Mutating a minibinder against a Sphingomonas PqqD family protein

Target sequence: MPPTLSDRIVWQDVEGELVLFDLRDEKYHGLNPIASEIWRSIARGEDVDAIVDTLAACHDAPRATVAADVRAFVTQALADGLLEPDDQSR

Starting binder: SKLSKAEKEFIKSLPPELLEEAIEIGKRMAEKLRTTGESPEAILEEFFEEVVKALNRLQPGRTITKKELEIIAIYVKNAIN

The predicted pose of the binder on its target:
């Protein structure tokens, strides 16, 4: 089940890179272009496997490498509270 | 000056390259303020966003608070006088 954006996060697109602002702790987070695309895909409700497939094809990169990078982004974003786990299973 | 001792220590913790870039961003924002109808508040937020983008490039993953960005804005204002 894909994670969802925390509702306290707002963001702006700064020439292809997202700048996130966390309303709870007033911290800014910058995302590089790849992380920004992952964020946009999650915001659209896209499945993580679909994100991985798209990025691997676009960059002509091994799927396993891309999957690890996407997983690392999601894991860190969950730890930072930028994303919330999907709670539909509970 | 305007910055406390703690605020000066924060400035020293930043990459010198970030401070140089923030000054250039500040010059562009000062020009936008003079030449467009954008409010000072909108210009300041643009300054913050550009600095955050630069910080992420120079020190990936480093976060920064709004209050810390305000300290950088004061530093930059002082530097471009």
């Amino acid at each position: 089940m894909p994670p969802t954006l925390s509702d306290r996060i707002v963001w702006q697109d700064v020439e292809g890179e997202l700048v996130l602002f966390d309303l709870r702790d007033e911290k800014y987070h910058g995302l590089n272009p790849i992380a920004s695309e992952i964020w946009r895909s999650i915001a659209r409700g896209e499945d993580v496997d679909a994100i991985v497939d798209t990025l691997a094809a676009c960059h002509d990169a091994p799927r396993a490498t891309v999957a690890a990078d996407v997983r690392a982004f999601v894991t860190q974003a969950l730890a930072d509270g930028l994303l919330e786990p999907d709670d539909q299973s509970r | 000056s305007k910055l406390s001792k703690a605020e000066k220590e924060f400035i020293k913790s930043l990459p010198p390259e970030l401070l140089e870039e923030a000054i250039e961003i500040g010059k562009r924002m000062a020009e936008k303020l003079r030449t467009t109808g954008e409010s000072p508040e909108a210009i300041l937020e643009e300054f913050f966003e550009e600095v955050v983008k630069a910080l992420n490039r120079l020190q990936p993953g480093r976060t920064i608070t709004k209050k810390e960005l305000e300290i950088i804005a004061i530093y930059v204002k002082n530097a471009i006088n």

The site on the target lay mainly on strands. It comprised Gln12, Val14, Glu17, Leu18, Val19 and Glu26 through Leu31, plus the loop residue Asn32, with Glu15 and Phe21 nearby. The 81-residue binder met it with helix 3, the following loop and the start of helix 4. Below, residues numbered 45 and higher belong to the binder, and lower numbers to the target.

All structures and binding effects here were predicted, and none was measured in an experiment. Each variant was made from, and compared with, the template, meaning the best design up to that point.

Phe48Thr/Lys53Glu changed two residues in helix 3 of the starting binder. Phe48 had packed against the target's Tyr28. Lys53 had lain against Val14 and Glu17, hydrogen bonded to the Val14 backbone and formed a salt bridge with Glu15. Modelled with the target, the variant was seemingly a much weaker binder, and no reliable pose emerged. Losing the ring and placing a negative charge beside two target glutamates could both have contributed.

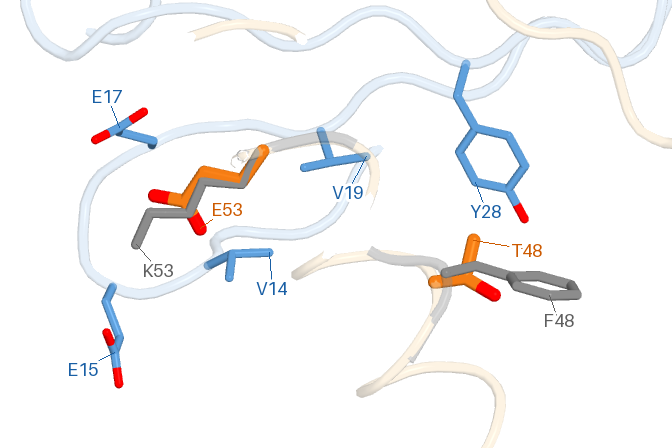
Phe48Thr/Lys53Glu laid onto the template pose near Val14, Glu15, Glu17 and Tyr28, with old side chains in gray, new ones in orange and target residues in blue. In every panel, a dashed line is a polar contact in that particular model; the discussion ignores those that don't recur across predictions.

Phe48Arg/Glu49Gln replaced the same phenylalanine beside Tyr28, along with a glutamate that had rested on the target's Gln12 and Val19. Engagement with the target was predicted to be enhanced, and this variant became the template. Arg48 only grazed Tyr28, Gln49 kept the glutamate's contacts, and the binder's Lys66 now packed against Tyr28. Both mutations made the binder more positive, which may have suited a site bearing several glutamates, but neither could be credited separately.

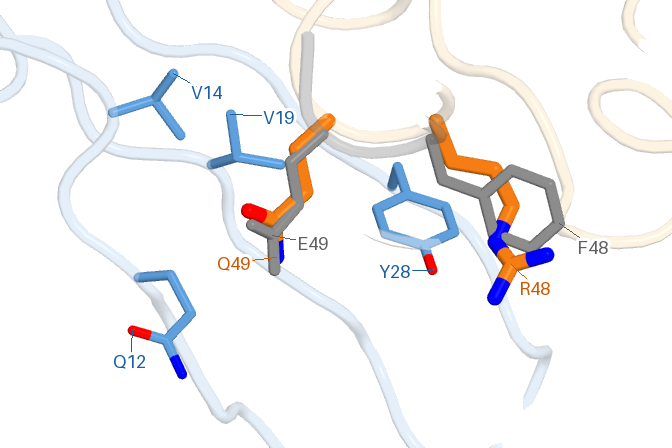
Phe48Arg/Glu49Gln with target Gln12, Val14, Val19 and Tyr28.

Lys53Phe put an aromatic ring in place of the lysine that reached Val14, Glu15 and Glu17. The complex was expected to be far less stable, and the model could not place the binder with confidence. Phenylalanine could make neither the salt bridge nor the hydrogen bond, and its rigid ring may have fitted too poorly to compensate.

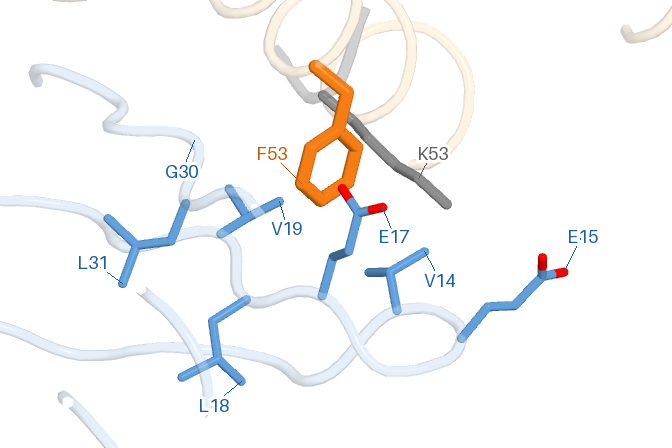
Lys53Phe with target Val14, Glu15, Glu17 and Val19.

Asn56Asp/Lys66Glu introduced two acids. Asn56, in helix 3, had packed on the target's Gly30 and hydrogen bonded to its backbone. Lys66, in helix 4, had touched Phe21 and Tyr28 and shared a backbone hydrogen bond with Glu26. The computed effect was to weaken binding greatly. The binder took a different pose, in which neither new residue held a steady contact. Aspartate lacks the amide hydrogen bond donor of asparagine, and Glu66 may have been repelled by Glu26.

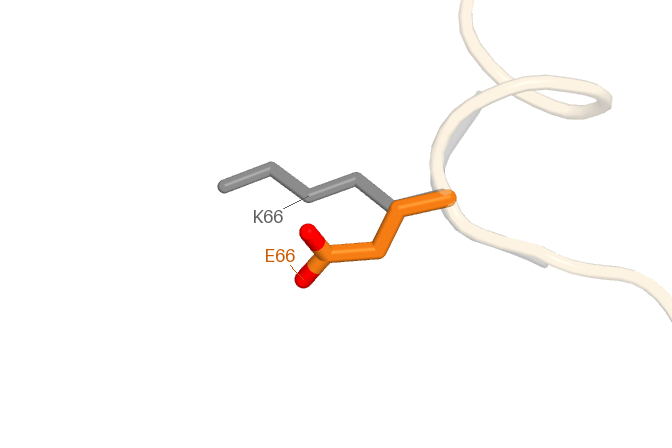
Lys66Glu from Asn56Asp/Lys66Glu, with the template laid onto the new pose and no target residue near enough to draw.

Gln49Ile placed a branched hydrophobic side chain where glutamine had touched Gln12 and Val19. The predicted outcome was a loss of binding. Ile49 kept those contacts and added Val14, while the binder's Lys53 picked up Val19. The contacts did not explain the loss, although a polar residue may sit more comfortably beside Gln12.

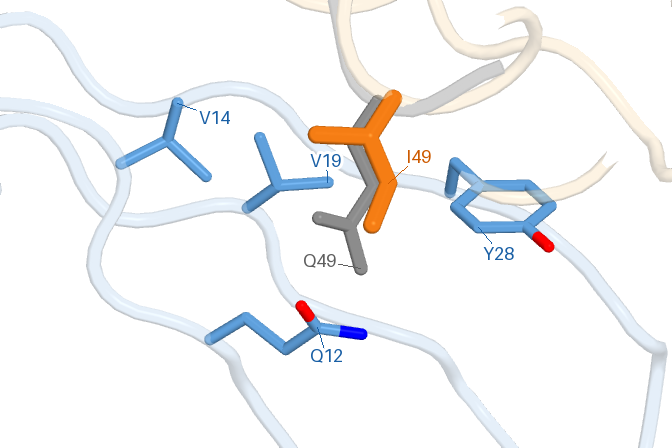
Gln49Ile with target Gln12, Val14, Val19 and Tyr28.

Ile64Leu/Leu69Arg altered two partners of the target's Tyr28. Ile64, in the loop, had made a backbone-to-backbone hydrogen bond with it, and Leu69, in helix 4, had packed against it. In the model, this variant appeared to be a far weaker binder. The pose changed, and neither position kept a steady hold on the target. Leucine could in principle make the same backbone bond, so a charge at the hydrophobic position 69 was the more natural suspect, though it was not tested alone.

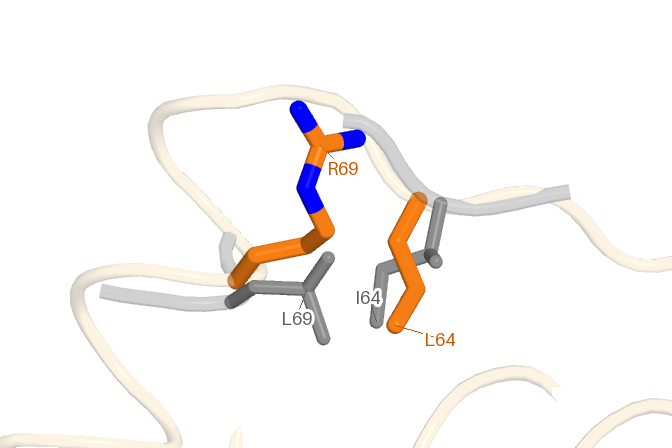
Ile64Leu/Leu69Arg, with the template laid onto the new pose and no target residue near enough to draw.

Thr63Pro changed a loop residue that had packed on the target's His29. With it, the binder was expected to engage the target better, and the mutation was carried forward. Pro63 touched Lys27 as well as His29. Proline restricts the backbone, so it may also have held the loop in the shape needed for neighboring Ile64 to pair with the target strand.

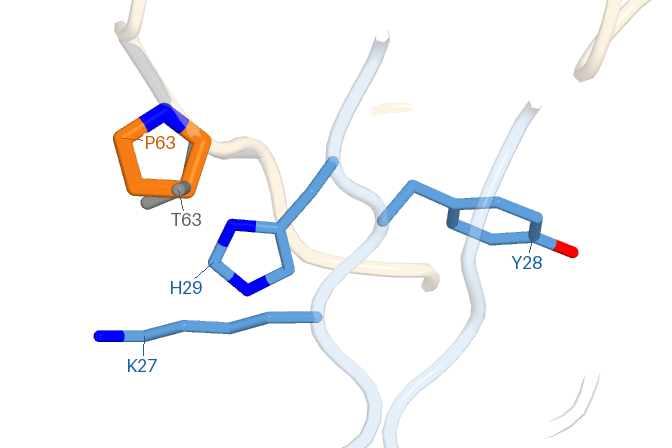
Thr63Pro with target Lys27, Tyr28 and His29.

Lys66Phe replaced the lysine that lay against Tyr28 and bonded through its backbone to Glu26. The modelled complex was less stable. Phe66 retained both interactions, so no lost contact accounted for the result. A positive charge near Glu26 may have been useful even without a salt bridge.

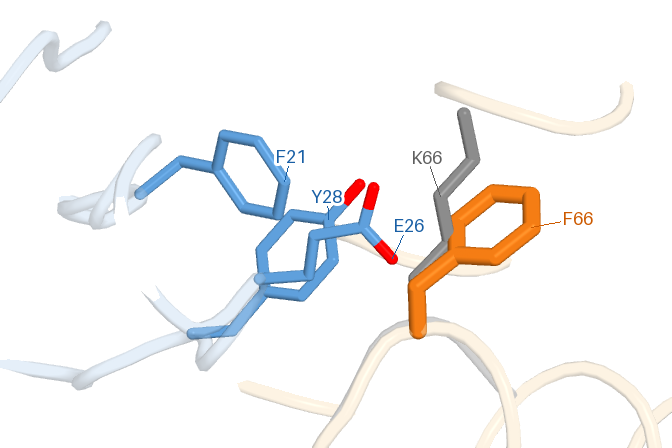
Lys66Phe with target Phe21, Glu26 and Tyr28.

Val52Pro/Lys66Phe combined that mutation with a change to the helix 3 valine that had packed on the target's Val19 and Tyr28. Binding was predicted to weaken sharply, and no dependable pose was found. Since Lys66Phe alone had cost less, the proline probably caused the extra damage. It lacks the backbone hydrogen that a residue within a helix needs.

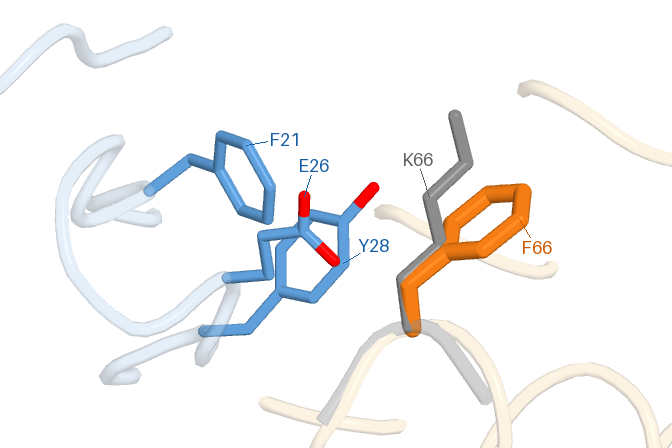
Lys66Phe from Val52Pro/Lys66Phe, with target Phe21, Glu26 and Tyr28.

Arg48Trp/Lys53Pro replaced an arginine that in this template hydrogen bonded to Tyr28, and the lysine facing Val14, Glu15 and Glu17. The computed outcome was a large loss of binding, with the binder's placement left uncertain. Proline probably distorted helix 3 as well as removing the lysine's contacts. The part played by the bulky tryptophan could not be separated.

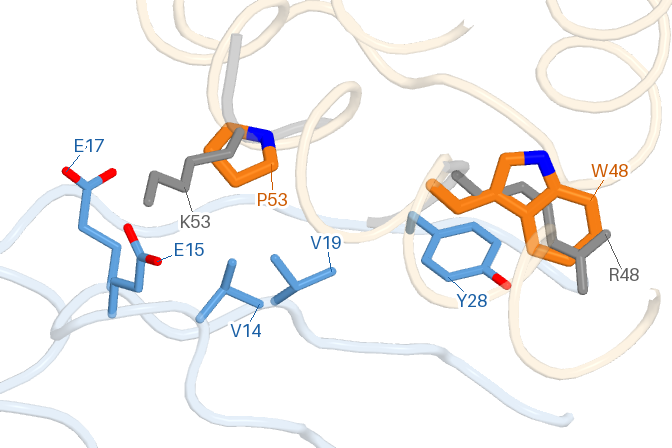
Arg48Trp/Lys53Pro laid onto the template pose near target Val14, Glu15, Glu17 and Tyr28.

Lys53Tyr exchanged the lysine, with its bonds to Glu15 and the Val14 backbone, for a ring bearing a hydroxyl. The modelled variant looked like a weaker binder. Tyr53 packed on Val14, Glu15 and Glu17 but made neither polar interaction, and the binder's Pro63 came away from Lys27 and His29. The ring may have been accommodated only by shifting the binder at the loop's expense.

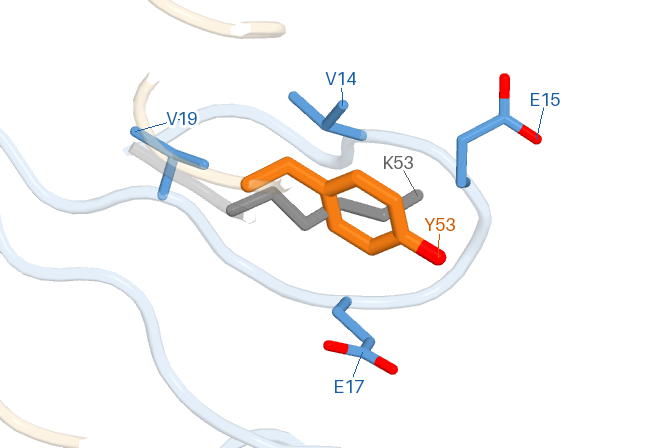
Lys53Tyr with target Val14, Glu15, Glu17 and Val19.

Arg48Glu/Thr65Glu changed the arginine bonded to Tyr28 and a loop threonine resting on the target's Lys27. Engagement was predicted to be impaired. Glu65 still packed on Lys27, but Glu48 hardly reached Tyr28, and the binder's Glu45 lost its own hydrogen bond to that tyrosine. Positions 45 and 48 are about one helical turn apart, so repulsion between the two acids could have displaced Glu45.

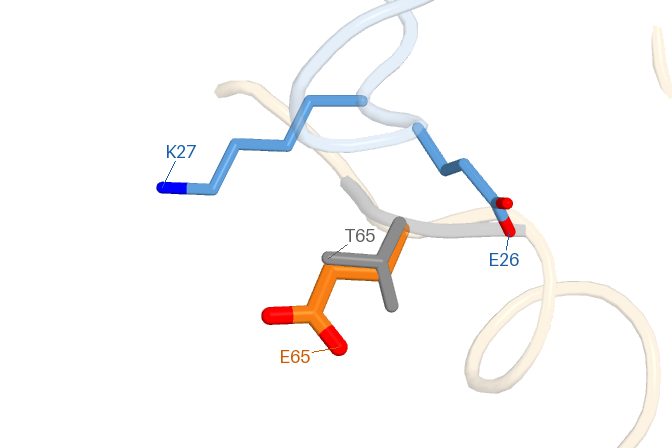
Thr65Glu from Arg48Glu/Thr65Glu, with target Glu26 and Lys27.

Arg48Glu was then made alone, again replacing the arginine at Tyr28. The complex was computed to be much less stable. Glu48 had no lasting contact, and the Glu45 bond to Tyr28, the Lys53 salt bridge to Glu15 and the Lys66 backbone bond to Glu26 were all lost. An acid at 48 thus seemed to unsettle the wider interface. The milder result of the double mutant suggested that Glu65 had partly compensated, perhaps through attraction to Lys27.

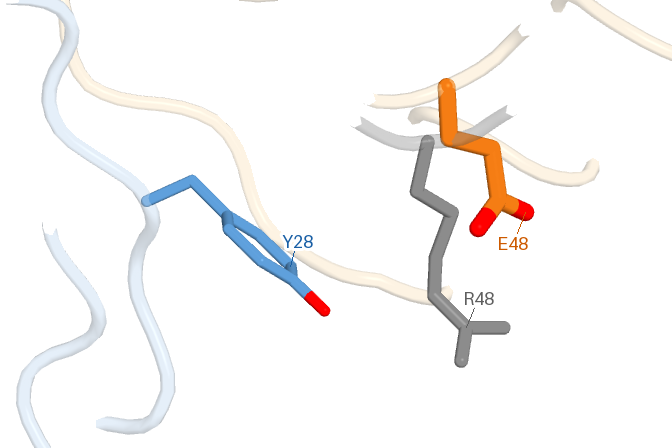
Arg48Glu with target Tyr28.

Glu45Phe/Lys53Arg replaced the helix 3 glutamate that packed on Tyr28 and hydrogen bonded to it, along with the lysine at Val14, Glu15 and Glu17. The predicted effect was to weaken binding. Arg53 formed salt bridges with Glu15 and Glu17 and packed on Val14 and Val19, though without the backbone hydrogen bond. Phe45 found no steady partner, and Lys66 slipped off Tyr28. The losses around the tyrosine may have outweighed the added charge pairing.

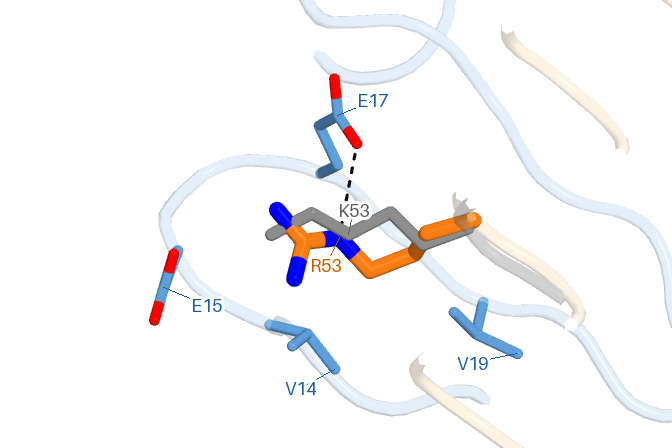
Lys53Arg from Glu45Phe/Lys53Arg, with target Val14, Glu15, Glu17 and Val19.

Glu45Arg reversed the charge of the glutamate bonded to Tyr28. The outcome in the model was a large loss of binding. Like phenylalanine before it, arginine made no steady contact from this position. A carboxylate able to accept a hydrogen bond from the tyrosine hydroxyl probably mattered here, and Arg45 may also have repelled the binder's Arg48. Adding positive charge was evidently not helpful everywhere.

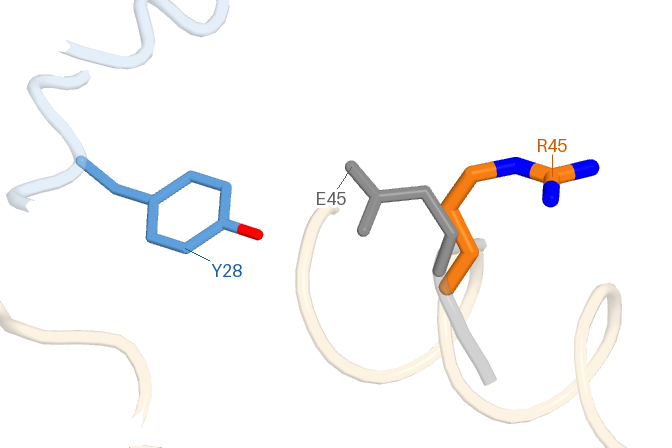
Glu45Arg with target Tyr28.

Lys53Leu put an aliphatic side chain in place of the lysine that packed on Val14 and Glu17 and bonded to Glu15 and the Val14 backbone. The modelled variant was seemingly a stronger binder, and it became the template. Leu53 gave up both polar interactions but packed on Val14, Glu17 and Val19. The salt bridge was therefore dispensable in the model, apparently provided that the replacement fitted the two valines. Leucine seemed to do so better than the larger, flat aromatic rings.

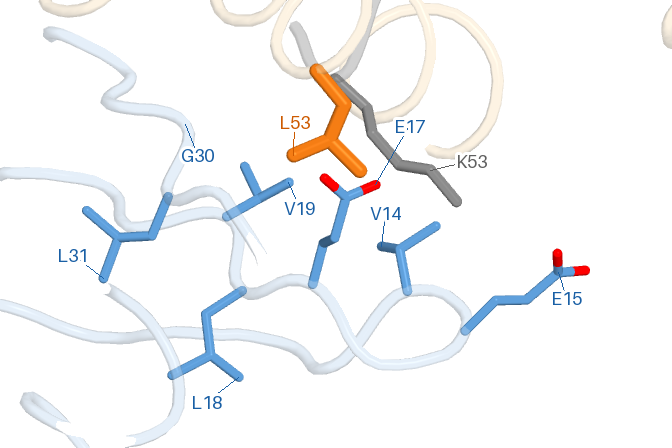
Lys53Leu with target Val14, Glu15, Glu17 and Val19.

Asn56Lys/Pro63Thr replaced the asparagine bonded to the Gly30 backbone and reverted the proline that packed on Lys27 and His29. Engagement with the target was expected to be severely impaired. Lys56 still touched Gly30 but made no hydrogen bond, and Thr63 merely brushed Lys27, Tyr28 and His29. Undoing a favorable mutation probably cost something, and lysine may have been too long to take over the asparagine's bond.

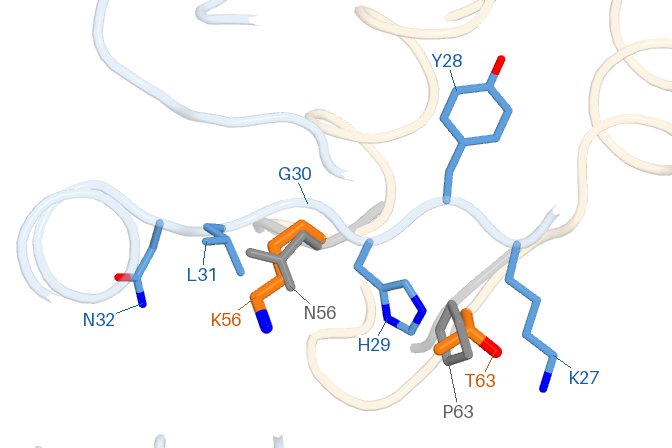
Asn56Lys/Pro63Thr with target Lys27, Tyr28, His29 and Gly30.

The best design overall carried Phe48Arg/Glu49Gln/Lys53Leu/Thr63Pro. It was predicted to bind far better than the starting binder, and its interface was modelled with confidence.

Final binder: SKLSKAEKEFIKSLPPELLEEAIEIGKRMAEKLRTTGESPEAILEEFRQEVVLALNRLQPGRPITKKELEIIAIYVKNAIN

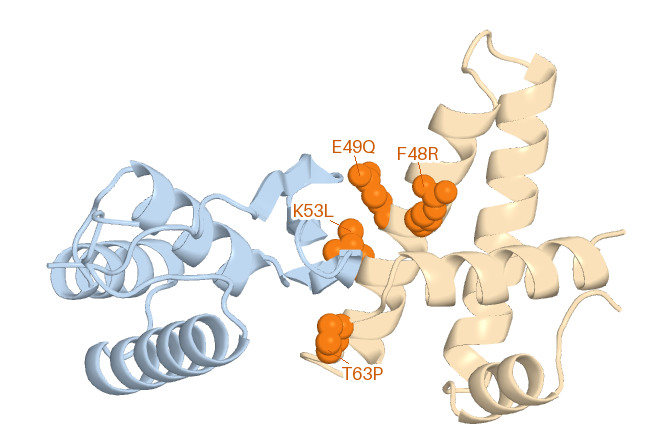
The final complex, with the target in pale blue, the binder in pale orange and side chains that differ from the start as orange spheres.

Taken together, the predictions favored a binder that surrounded the target's Tyr28. In the final model, Glu45 hydrogen bonded to it, while Arg48, Val52, Lys66 and Leu69 packed against it. The preferred side chains were an acid at 45, long positive residues at 48 and 66, and aliphatic ones at 52 and 69. Over the target's Val14 and Val19, the predictions favored leucine at 53 and glutamine rather than isoleucine at 49, with the binder's Arg57 forming a salt bridge to Glu17 alongside.

They also favored keeping hydrogen bonds to the target's backbone, from the Asn56 side chain to Gly30 and from the backbones of Ile64 and Lys66 to Tyr28 and Glu26. Proline suited loop position 63, against Lys27 and His29. The predictions argued against an acid at 48, arginine at 45, and aromatic rings at 53 or 66. Proline within helix 3, acids at 53, 56 or 66, lysine at 56 and arginine at 69 also looked best avoided, although these were seen only in double mutants.